# Substitutions in a minibinder against a RimJ/RimL acetyltransferase

The target is a RimJ/RimL family protein N-acetyltransferase from Glycomyces.

Target sequence: MSPILETERLALRPLAAADAEALAAINADPEVMRYIGGGSPLTAEETEARTAKAEAHWDAHGWGVFAVSERDTGALVGWAALATPAFLPEILPATELGWRVKRDRWGRGYAPEAARAVLGFAFGELGLDRVVSCIHSENAASIRVAEKLGMTLERVTVVPGHEVPCSVYELKA

Starting minibinder: METLETLIDIIEFSLYEKYGSPKTVYFALSKLFEKNPDKKAEVFKKFDYEPFFDDEEEKKEIKELVKNGDYDAALEILKKKR

Predicted starting complex, target first:
Amino acid sequence: MSPILETERLALRPLAAADAEALAAINADPEVMRYIGGGSPLTAEETEARTAKAEAHWDAHGWGVFAVSERDTGALVGWAALATPAFLPEILPATELGWRVKRDRWGRGYAPEAARAVLGFAFGELGLDRVVSCIHSENAASIRVAEKLGMTLERVTVVPGHEVPCSVYELKA
Amino acid sequence: METLETLIDIIEFSLYEKYGSPKTVYFALSKLFEKNPDKKAEVFKKFDYEPFFDDEEEKKEIKELVKNGDYDAALEILKKKR
């Protein structure tokens, strides 16, 4: 089953391989990707591969990355997601909440609006008791989103192989 | 309890999305092996580790170690990378 979530302004559905072109434009933006991984934008090929993996994850597990679109225009504006943060074994088991919004839609509150809907799915349909967000400690904008969601700082750590602190925020149901 | 194949898929997806590197692969797989110490062959057969290497010589090295069943040596290659 592929659940659909709606907010006042946004529609969320399982990410599909067909979304790769719209996501490639978002992932090619260096400002969007500044605090993601190594801080470099993705190629279209990398986005296509990741989009296919996200679709497969939904098919296999019934949760994953939601494509986020504006209800009034139908335009894909980003994603909001649940994932296992396998890159940080010290906090496992855990479910991570994440978000990404295209740059020309920043400042509208879309990230917290989408993420709040995904929290409802996580605590409701999935019955989770807790989510985390692993945020580059210099990413003030994403930290503010976590704070707007009512998340609190649980620890500061370093992802293995990386030098910049990762702030782990959490929210309990 | 999730199957080993399910856990491999979850790890693979996570690392593709962010922080994927030889080092994060090392730590994620080591955590998996804590509970599944006899499954290194099965995991290395299933897990797609090649995209996390930038260096073609290192990629060839780990592929040869895995082909020969030298899984502890393959883990050491992953551990030493950034």
């Amino acid at each position: 089953m592929s659940p659909i979530l709606e907010t006042e302004r946004l529609a969320l559905r399982p990410l599909a391989a067909a979304d790769a072109e719209a996501l490639a434009a978002i992932n090619a933006d260096p400002e969007v990707m500044r605090y993601i991984g190594g801080g470099s934008p993705l190629t279209a090929e990398e986005t296509e591969a990741r989009t296919a993996k996200a679709e497969a994850h939904w098919d296999a597990h019934g949760w994953g990355v939601f494509a986020v679109s504006e209800r009034d225009t139908g335009a894909l504006v980003g994603w909001a997601a649940l994932a296992t943060p396998a890159f940080l074994p010290e906090i496992l088991p855990a479910t991570e909440l994440g978000w990404r919004v295209k740059r020309d839609r920043w400042g509208r509150g879309y990230a917290p609006e989408a993420a709040r809907a995904v929290l409802g799915f996580a605590f409701g349909e999935l019955g989770l008791d807790r989510v985390v967000s692993c945020i580059h400690s210099e990413n003030a904008a994403s930290i503010r989103v976590a704070e707007k969601l009512g998340m609190t700082l649980e620890r500061v750590t370093v992802v293995p192989g990386h030098e910049v602190p990762c702030s782990v925020y959490e929210l309990k149901a | 309890m999730e199957t080993l194949e399910t856990l491999i898929d979850i790890i693979e997806f996570s690392l593709y999305e962010k922080y994927g590197s030889p080092k994060t692969v090392y730590f994620a797989l080591s955590k998996l092996f804590e509970k599944n110490p006899d499954k290194k062959a099965e995991v290395f057969k299933k897990f797609d580790y090649e995209p996390f290497f930038d260096d073609e010589e290192e990629k060839k090295e780990i592929k040869e170690l895995v082909k020969n069943g030298d899984y502890d040596a393959a883990l050491e290659i992953l551990k030493k990378k950034r």

Every structure and every effect on binding described here comes from computational prediction rather than measurement.

## Round 1: E12->D + Y16->Q + Y19->S

Incorporating E12->D + Y16->Q + Y19->S into the binder is predicted to reduce affinity sharply. Initially, binder E12 forms a salt bridge with target K53, binder Y16 meets target R50 and K53, and binder Y19 rests against target G37, F87, V159 and H162. The variant cannot be placed reliably, perhaps because both aromatic rings are gone. The starting sequence remains the working design.

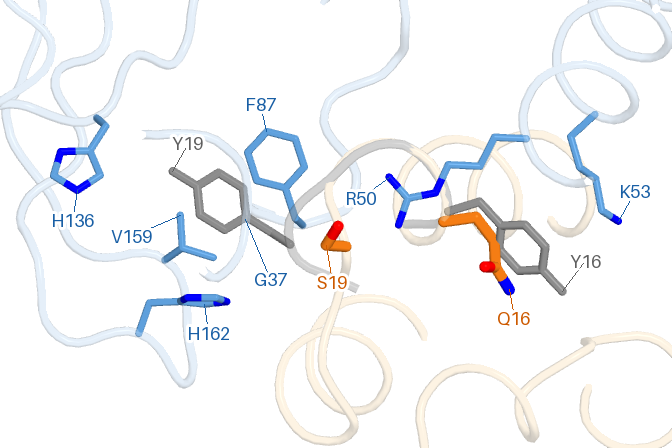
Y19->S and Y16->Q are overlaid on the earlier pose near target R50, K53, F87 and H162, with old side chains gray, new ones orange and target residues blue. Here and below, any dashes link polar atoms that lie close in one sampled model; the discussion ignores those that don't recur across predictions.

## Round 2: Y16->F + E17->K

Y16->F + E17->K pushes predicted binding far downward. Both original residues hydrogen-bond through their backbones to target R50. The new lysine may repel that arginine, but no dependable pose confirms this.

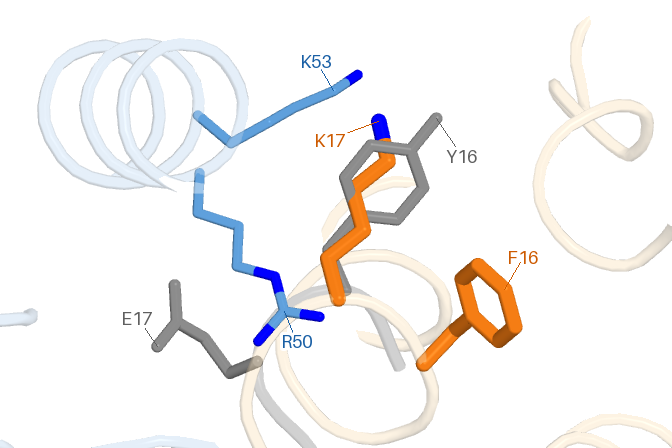
Y16->F and E17->K are overlaid on the earlier pose beside target R50 and K53.

## Round 3: L15->I + Y19->W

The computed outcome for L15->I + Y19->W, compared with the working design, is a loss. Both original side chains touch target F87. Altered branching or a larger ring could spoil that fit, though the variant's placement is uncertain.

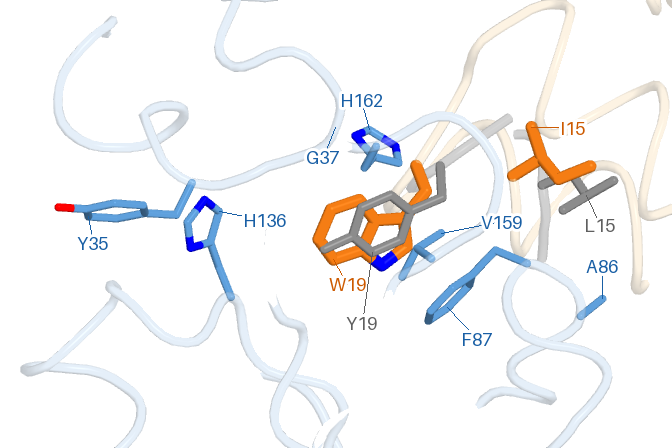
Y19->W and L15->I appear with target G37, F87, V159 and H162.

## Round 4: T6->I + E12->G + K23->G

With T6->I + E12->G + K23->G, binding is expected to decrease. Binder position 6 still touches target H61, but the glycines give up the salt bridge to target K53 and the contact with target G161. Their flexibility may also weaken the binder's first two helices.

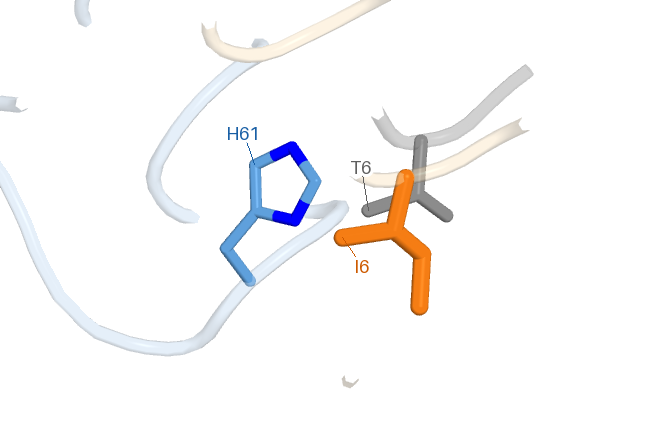
T6->I is shown beside target H61.

## Round 5: Y16->W + Y19->L

Incorporating Y16->W + Y19->L greatly reduces modelled affinity. It enlarges the ring beside target R50 and K53 and removes the one beside target F87. With no trustworthy pose, neither change can be singled out.

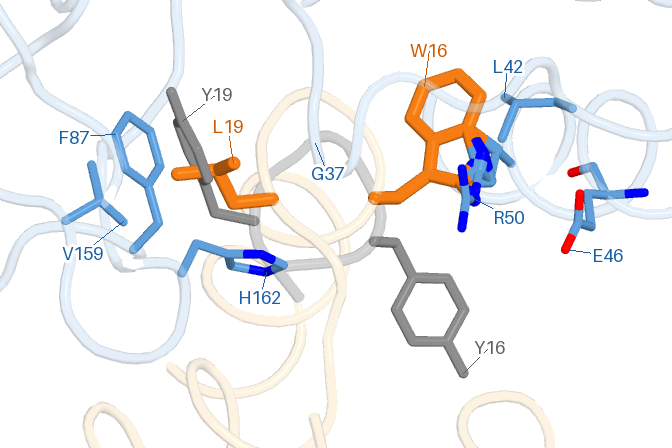
Y19->L and Y16->W appear with target E46, R50, F87 and H162.

## Round 6: F13->L + K18->P + K31->R

F13->L + K18->P + K31->R drives predicted binding steeply downward. In the working design, binder F13 lies against target K53, A54, H57, V65 and A83, and binder K31 touches target P89. Binder K18 pairs with target E96 and hydrogen-bonds to the backbone of target C134. Proline has neither the charge nor a hydrogen-bond donor, a plausible cost, although the new arrangement is unresolved.

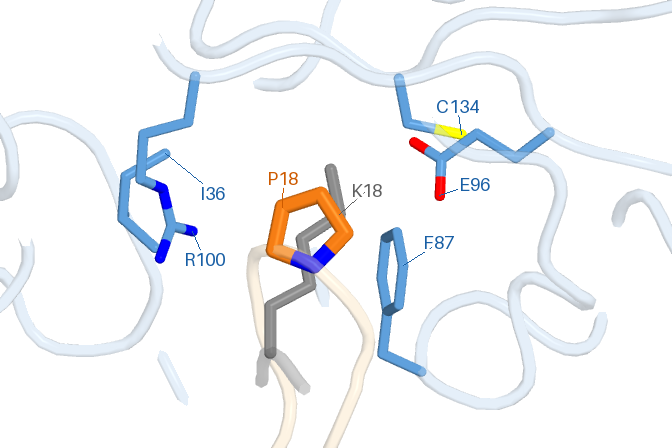
K18->P is shown with target F87, E96 and C134.

## Round 7: I10->L + Y16->F + K59->Q

The predicted outcome for I10->L + Y16->F + K59->Q, against the working design, is a large gain. Binder I10 touches target T84, whereas its leucine replacement reaches the rings of target H57, H61 and W63. Binder F16 lies along target A49, R50 and K53, whose aliphatic portions can suit a nonpolar ring. Binder position 59 makes no lasting contact.

Nearby, binder D9 gains a hydrogen bond to target H61, while the salt bridge to target K53 and the hydrogen bond to target C134 disappear. Improved packing plausibly outweighs these losses, but no substitution is isolated. Since Y16->F also occurs in round 2, E17->K becomes the likelier liability there. All three substitutions enter the working design.

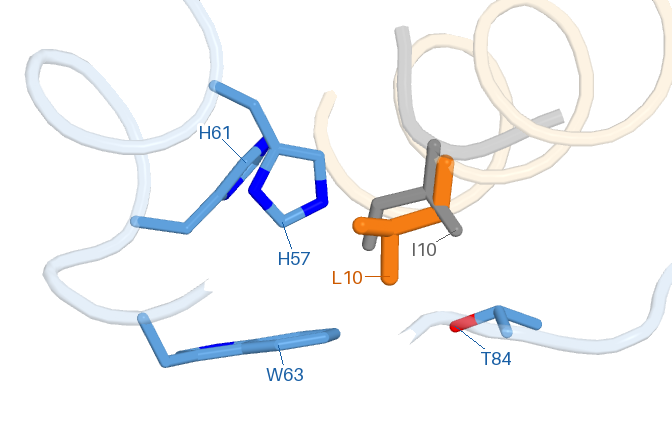
I10->L is shown with target H57, H61, W63 and T84.

## Round 8: E17->M + R82->G

With E17->M + R82->G, binding is expected to increase over the working design. Like the glutamate before it, binder M17 leans on target R50 and hydrogen-bonds to it through the backbone, an interaction that needs no acidic side chain. Binder position 82 has no persistent contact in either form, so the contacts leave the gain unexplained. Both substitutions are carried forward.

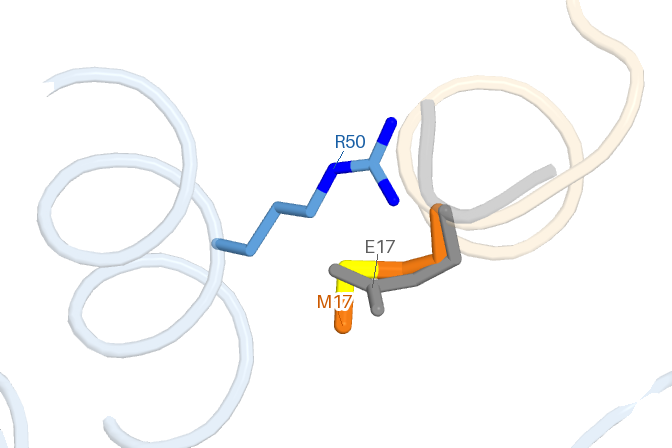
E17->M is shown beside target R50.

## Round 9: F13->V + F16->Y + G20->L

Incorporating F13->V + F16->Y + G20->L is predicted to reduce affinity severely, and leaves no reliable pose. Valine may be too short to replace the ring against target K53, A54 and H57. Binder G20 has no regular target partner, but its flexibility could matter to the loop.

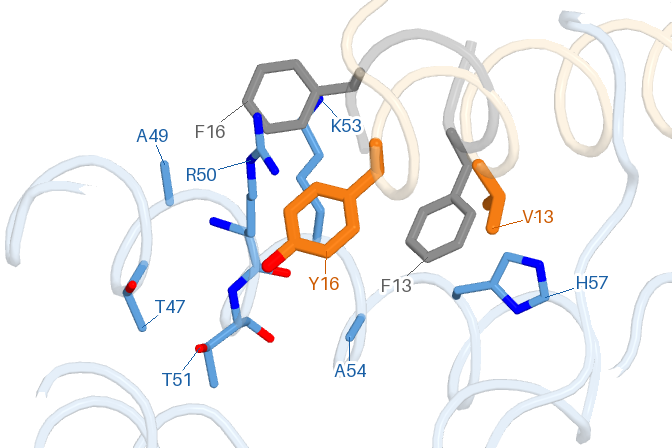
F16->Y and F13->V are overlaid on the earlier pose near target A49, R50, K53 and H57.

## Round 10: L10->F + F16->S + T24->I

L10->F + F16->S + T24->I pushes computed binding far downward. Binder F10 adds target T84 to its partners, and binder I24 settles against target F87 and H162. However, binder S16 loses the packing against target A49 and R50, and binder M17 also stops packing against that arginine. The added contacts may not compensate for uncovering this target helix.

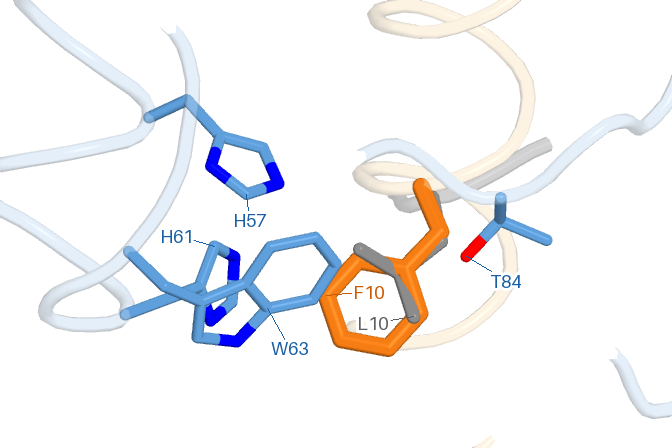
L10->F is shown with target H57, H61, W63 and T84.

## Round 11: L10->K + K23->D

The modelled outcome for L10->K + K23->D is a heavy loss against the working design. Binder K10 retains only target W63, and binder D9 loses its hydrogen bond to target H61. Binder position 23 still touches target G161. A charged side chain may fit poorly among the target's rings, though the charge reversal at binder position 23 could contribute.

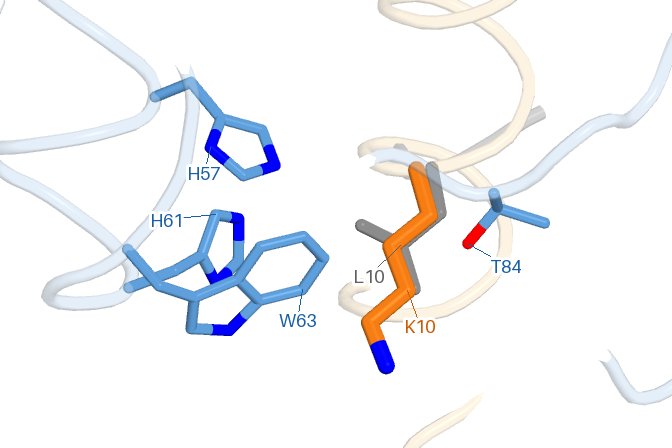
L10->K appears with target H57, H61, W63 and T84.

## Round 12: L10->V + F13->W + S14->E

Once L10->V + F13->W + S14->E is introduced, binding is expected to fall markedly. The small binder S14 hydrogen-bonds to the backbone of target T84 and A86, where glutamate is probably too long. The variant's position is uncertain, and the other two size changes may also matter.

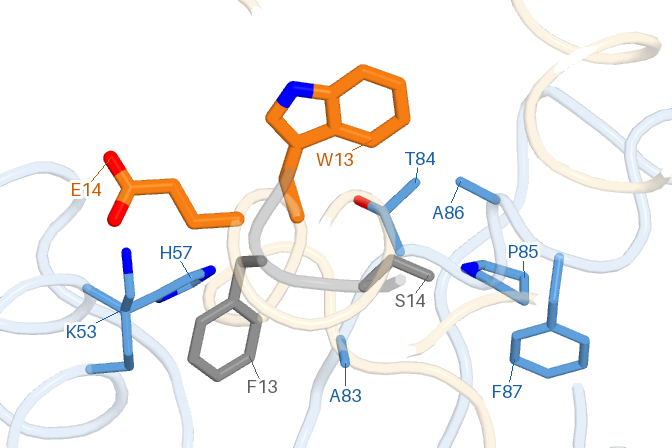
F13->W and S14->E are overlaid on the earlier pose near target K53, H57, T84 and A86.

## Round 13: F27->I + A28->F

Incorporating F27->I + A28->F strongly reduces predicted affinity. Binder position 27 trades target P160 for target P89. Binder A28 only grazes target A86 and P89, while phenylalanine presses against both and target L92. The lost proline contact or the added bulk may unsettle the binder's second helix.

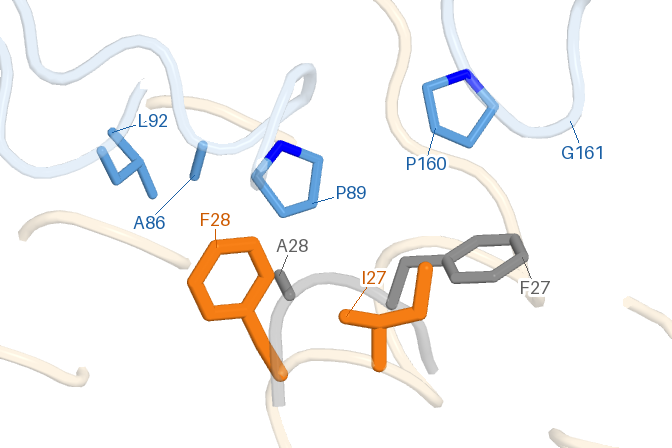
F27->I and A28->F appear with target A86, P89, L92 and P160.

## Round 14: F13->Y + F27->W

Basically, F13->Y + F27->W leaves predicted binding where it is. Binder Y13 keeps target K53, A54 and H57 as partners, and binder W27 keeps target P160. Retaining an aromatic face seems sufficient at both sites. The working design is unchanged.

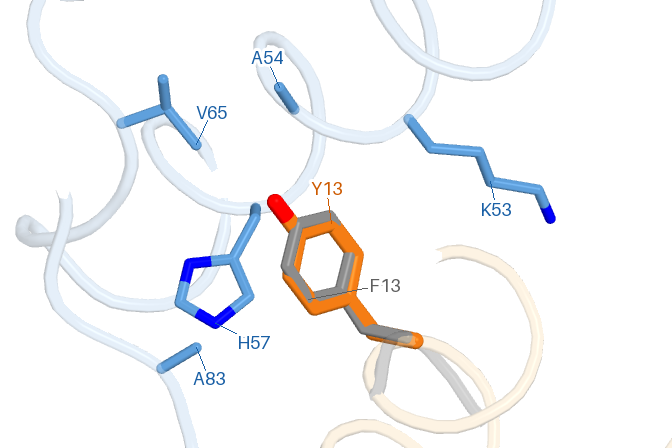
F13->Y is shown with target K53, A54, H57, V65 and A83.

## Round 15: F13->K + L15->Y

The computed outcome for F13->K + L15->Y is a large loss relative to the working design. Lysine puts a positive charge near target K53, and tyrosine enlarges the side chain beside target F87. Repulsion and crowding are possible, but no credible pose distinguishes them.

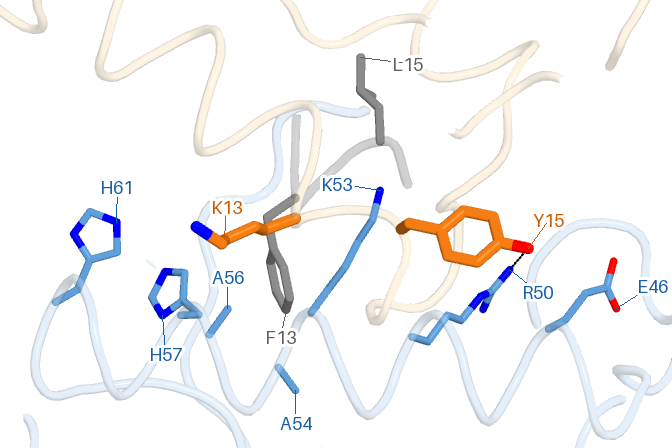
F13->K and L15->Y appear with target R50, K53, A54 and H57.

## Round 16: I11->M + F13->Q + Y19->D

With I11->M + F13->Q + Y19->D, binding is expected to drop far below the working design. Binder I11 normally touches target A86, while binder Y19 by now also reaches target V164 and makes a backbone hydrogen bond to target H162. Replacing two rings with polar groups probably removes much of the packing, though the resulting complex is poorly defined.

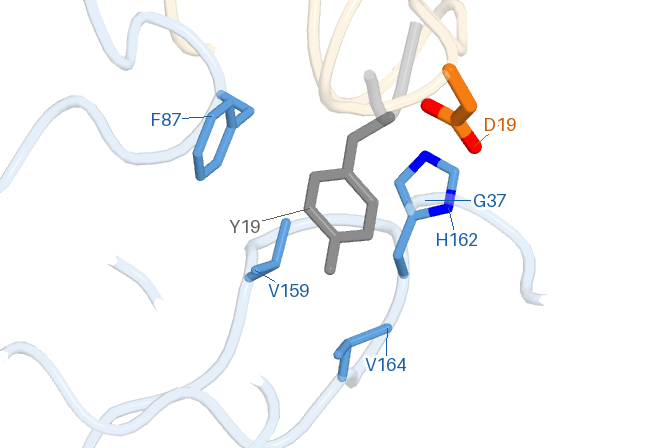
Y19->D is overlaid on the earlier pose near target G37, F87, V159, H162 and V164.

## Round 17: K18->L + Y19->Q + F27->I

Incorporating K18->L + Y19->Q + F27->I is predicted to cut affinity sharply. It removes the charge that pairs with target E96 and the rings that meet target F87 and P160. Any of these could explain why no convincing pose emerges.

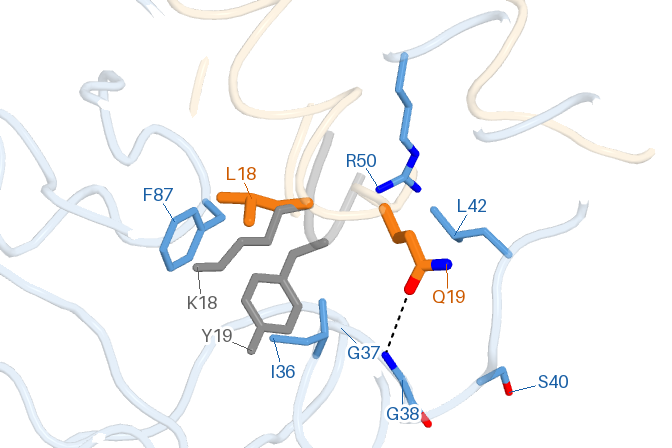
Y19->Q and K18->L appear with target G37, L42, R50 and F87.

## Round 18: L10->Y + L15->A

L10->Y + L15->A sends modelled binding far downward. Binder Y10 keeps leucine's partners and adds target T84. Binder A15 makes a backbone hydrogen bond to target R50 but no longer reaches target F87. Binder F13, F16 and M17 lose packing against target K53, A49 and R50, respectively, suggesting an unfavorable shift of the first helix.

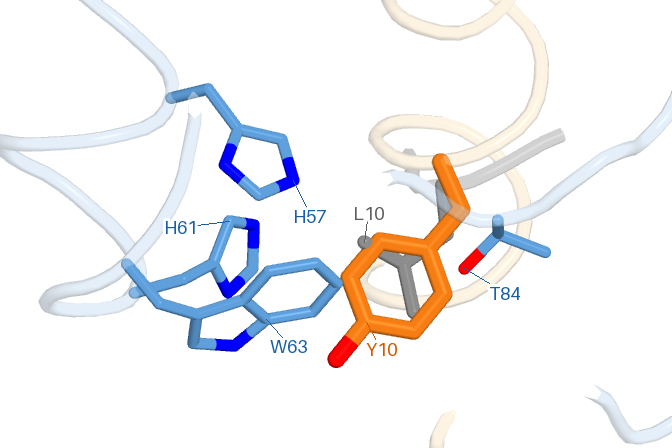
L10->Y is shown with target H57, H61, W63 and T84.

## The final design

The best design is that of round 8, carrying I10->L + Y16->F + E17->M + K59->Q + R82->G. It is predicted to bind far better than the start, with a confidently modelled interface.

Final sequence: METLETLIDLIEFSLFMKYGSPKTVYFALSKLFEKNPDKKAEVFKKFDYEPFFDDEEEQKEIKELVKNGDYDAALEILKKKG

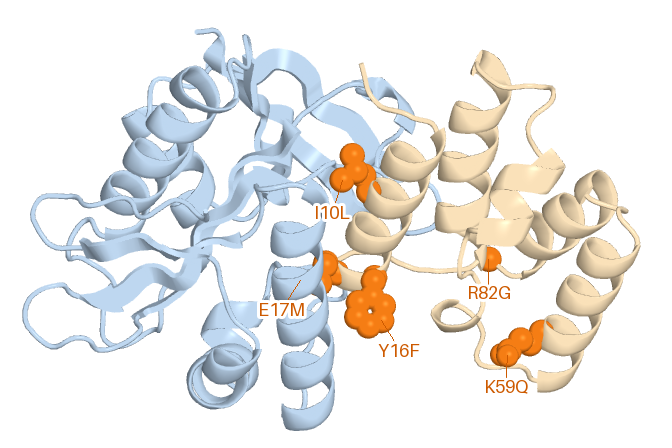
The final complex shows the target in pale blue and the binder in pale orange, with side chains that differ from the start as orange spheres.

## What the target wants from a binder

Because substitutions always come in groups, preferences at single positions are inferences. Along the binder's first helix, the predictions favor leucine at 10 against target H57, H61 and W63, phenylalanine or tyrosine at 13 against target K53, A54 and H57, and phenylalanine at 16 with methionine at 17 around target R50. Binder I11 and L15 supply aliphatic contacts to target A86 and F87. Beyond that helix, they favor tyrosine at 19 between target loops and an aromatic ring at 27 against target P160.

The favored polar links join binder D9 to target H61, binder S14 to the backbone of target T84 and A86, and binder K18 to target E96.

The predictions disfavor variants with lysine at binder positions 10, 13 or 17, aromatic bulk at 10 or 28, glutamate at 14, or loss of the rings at 13, 16, 19 or 27. They appear to reward a well-matched fit more than additional contacts.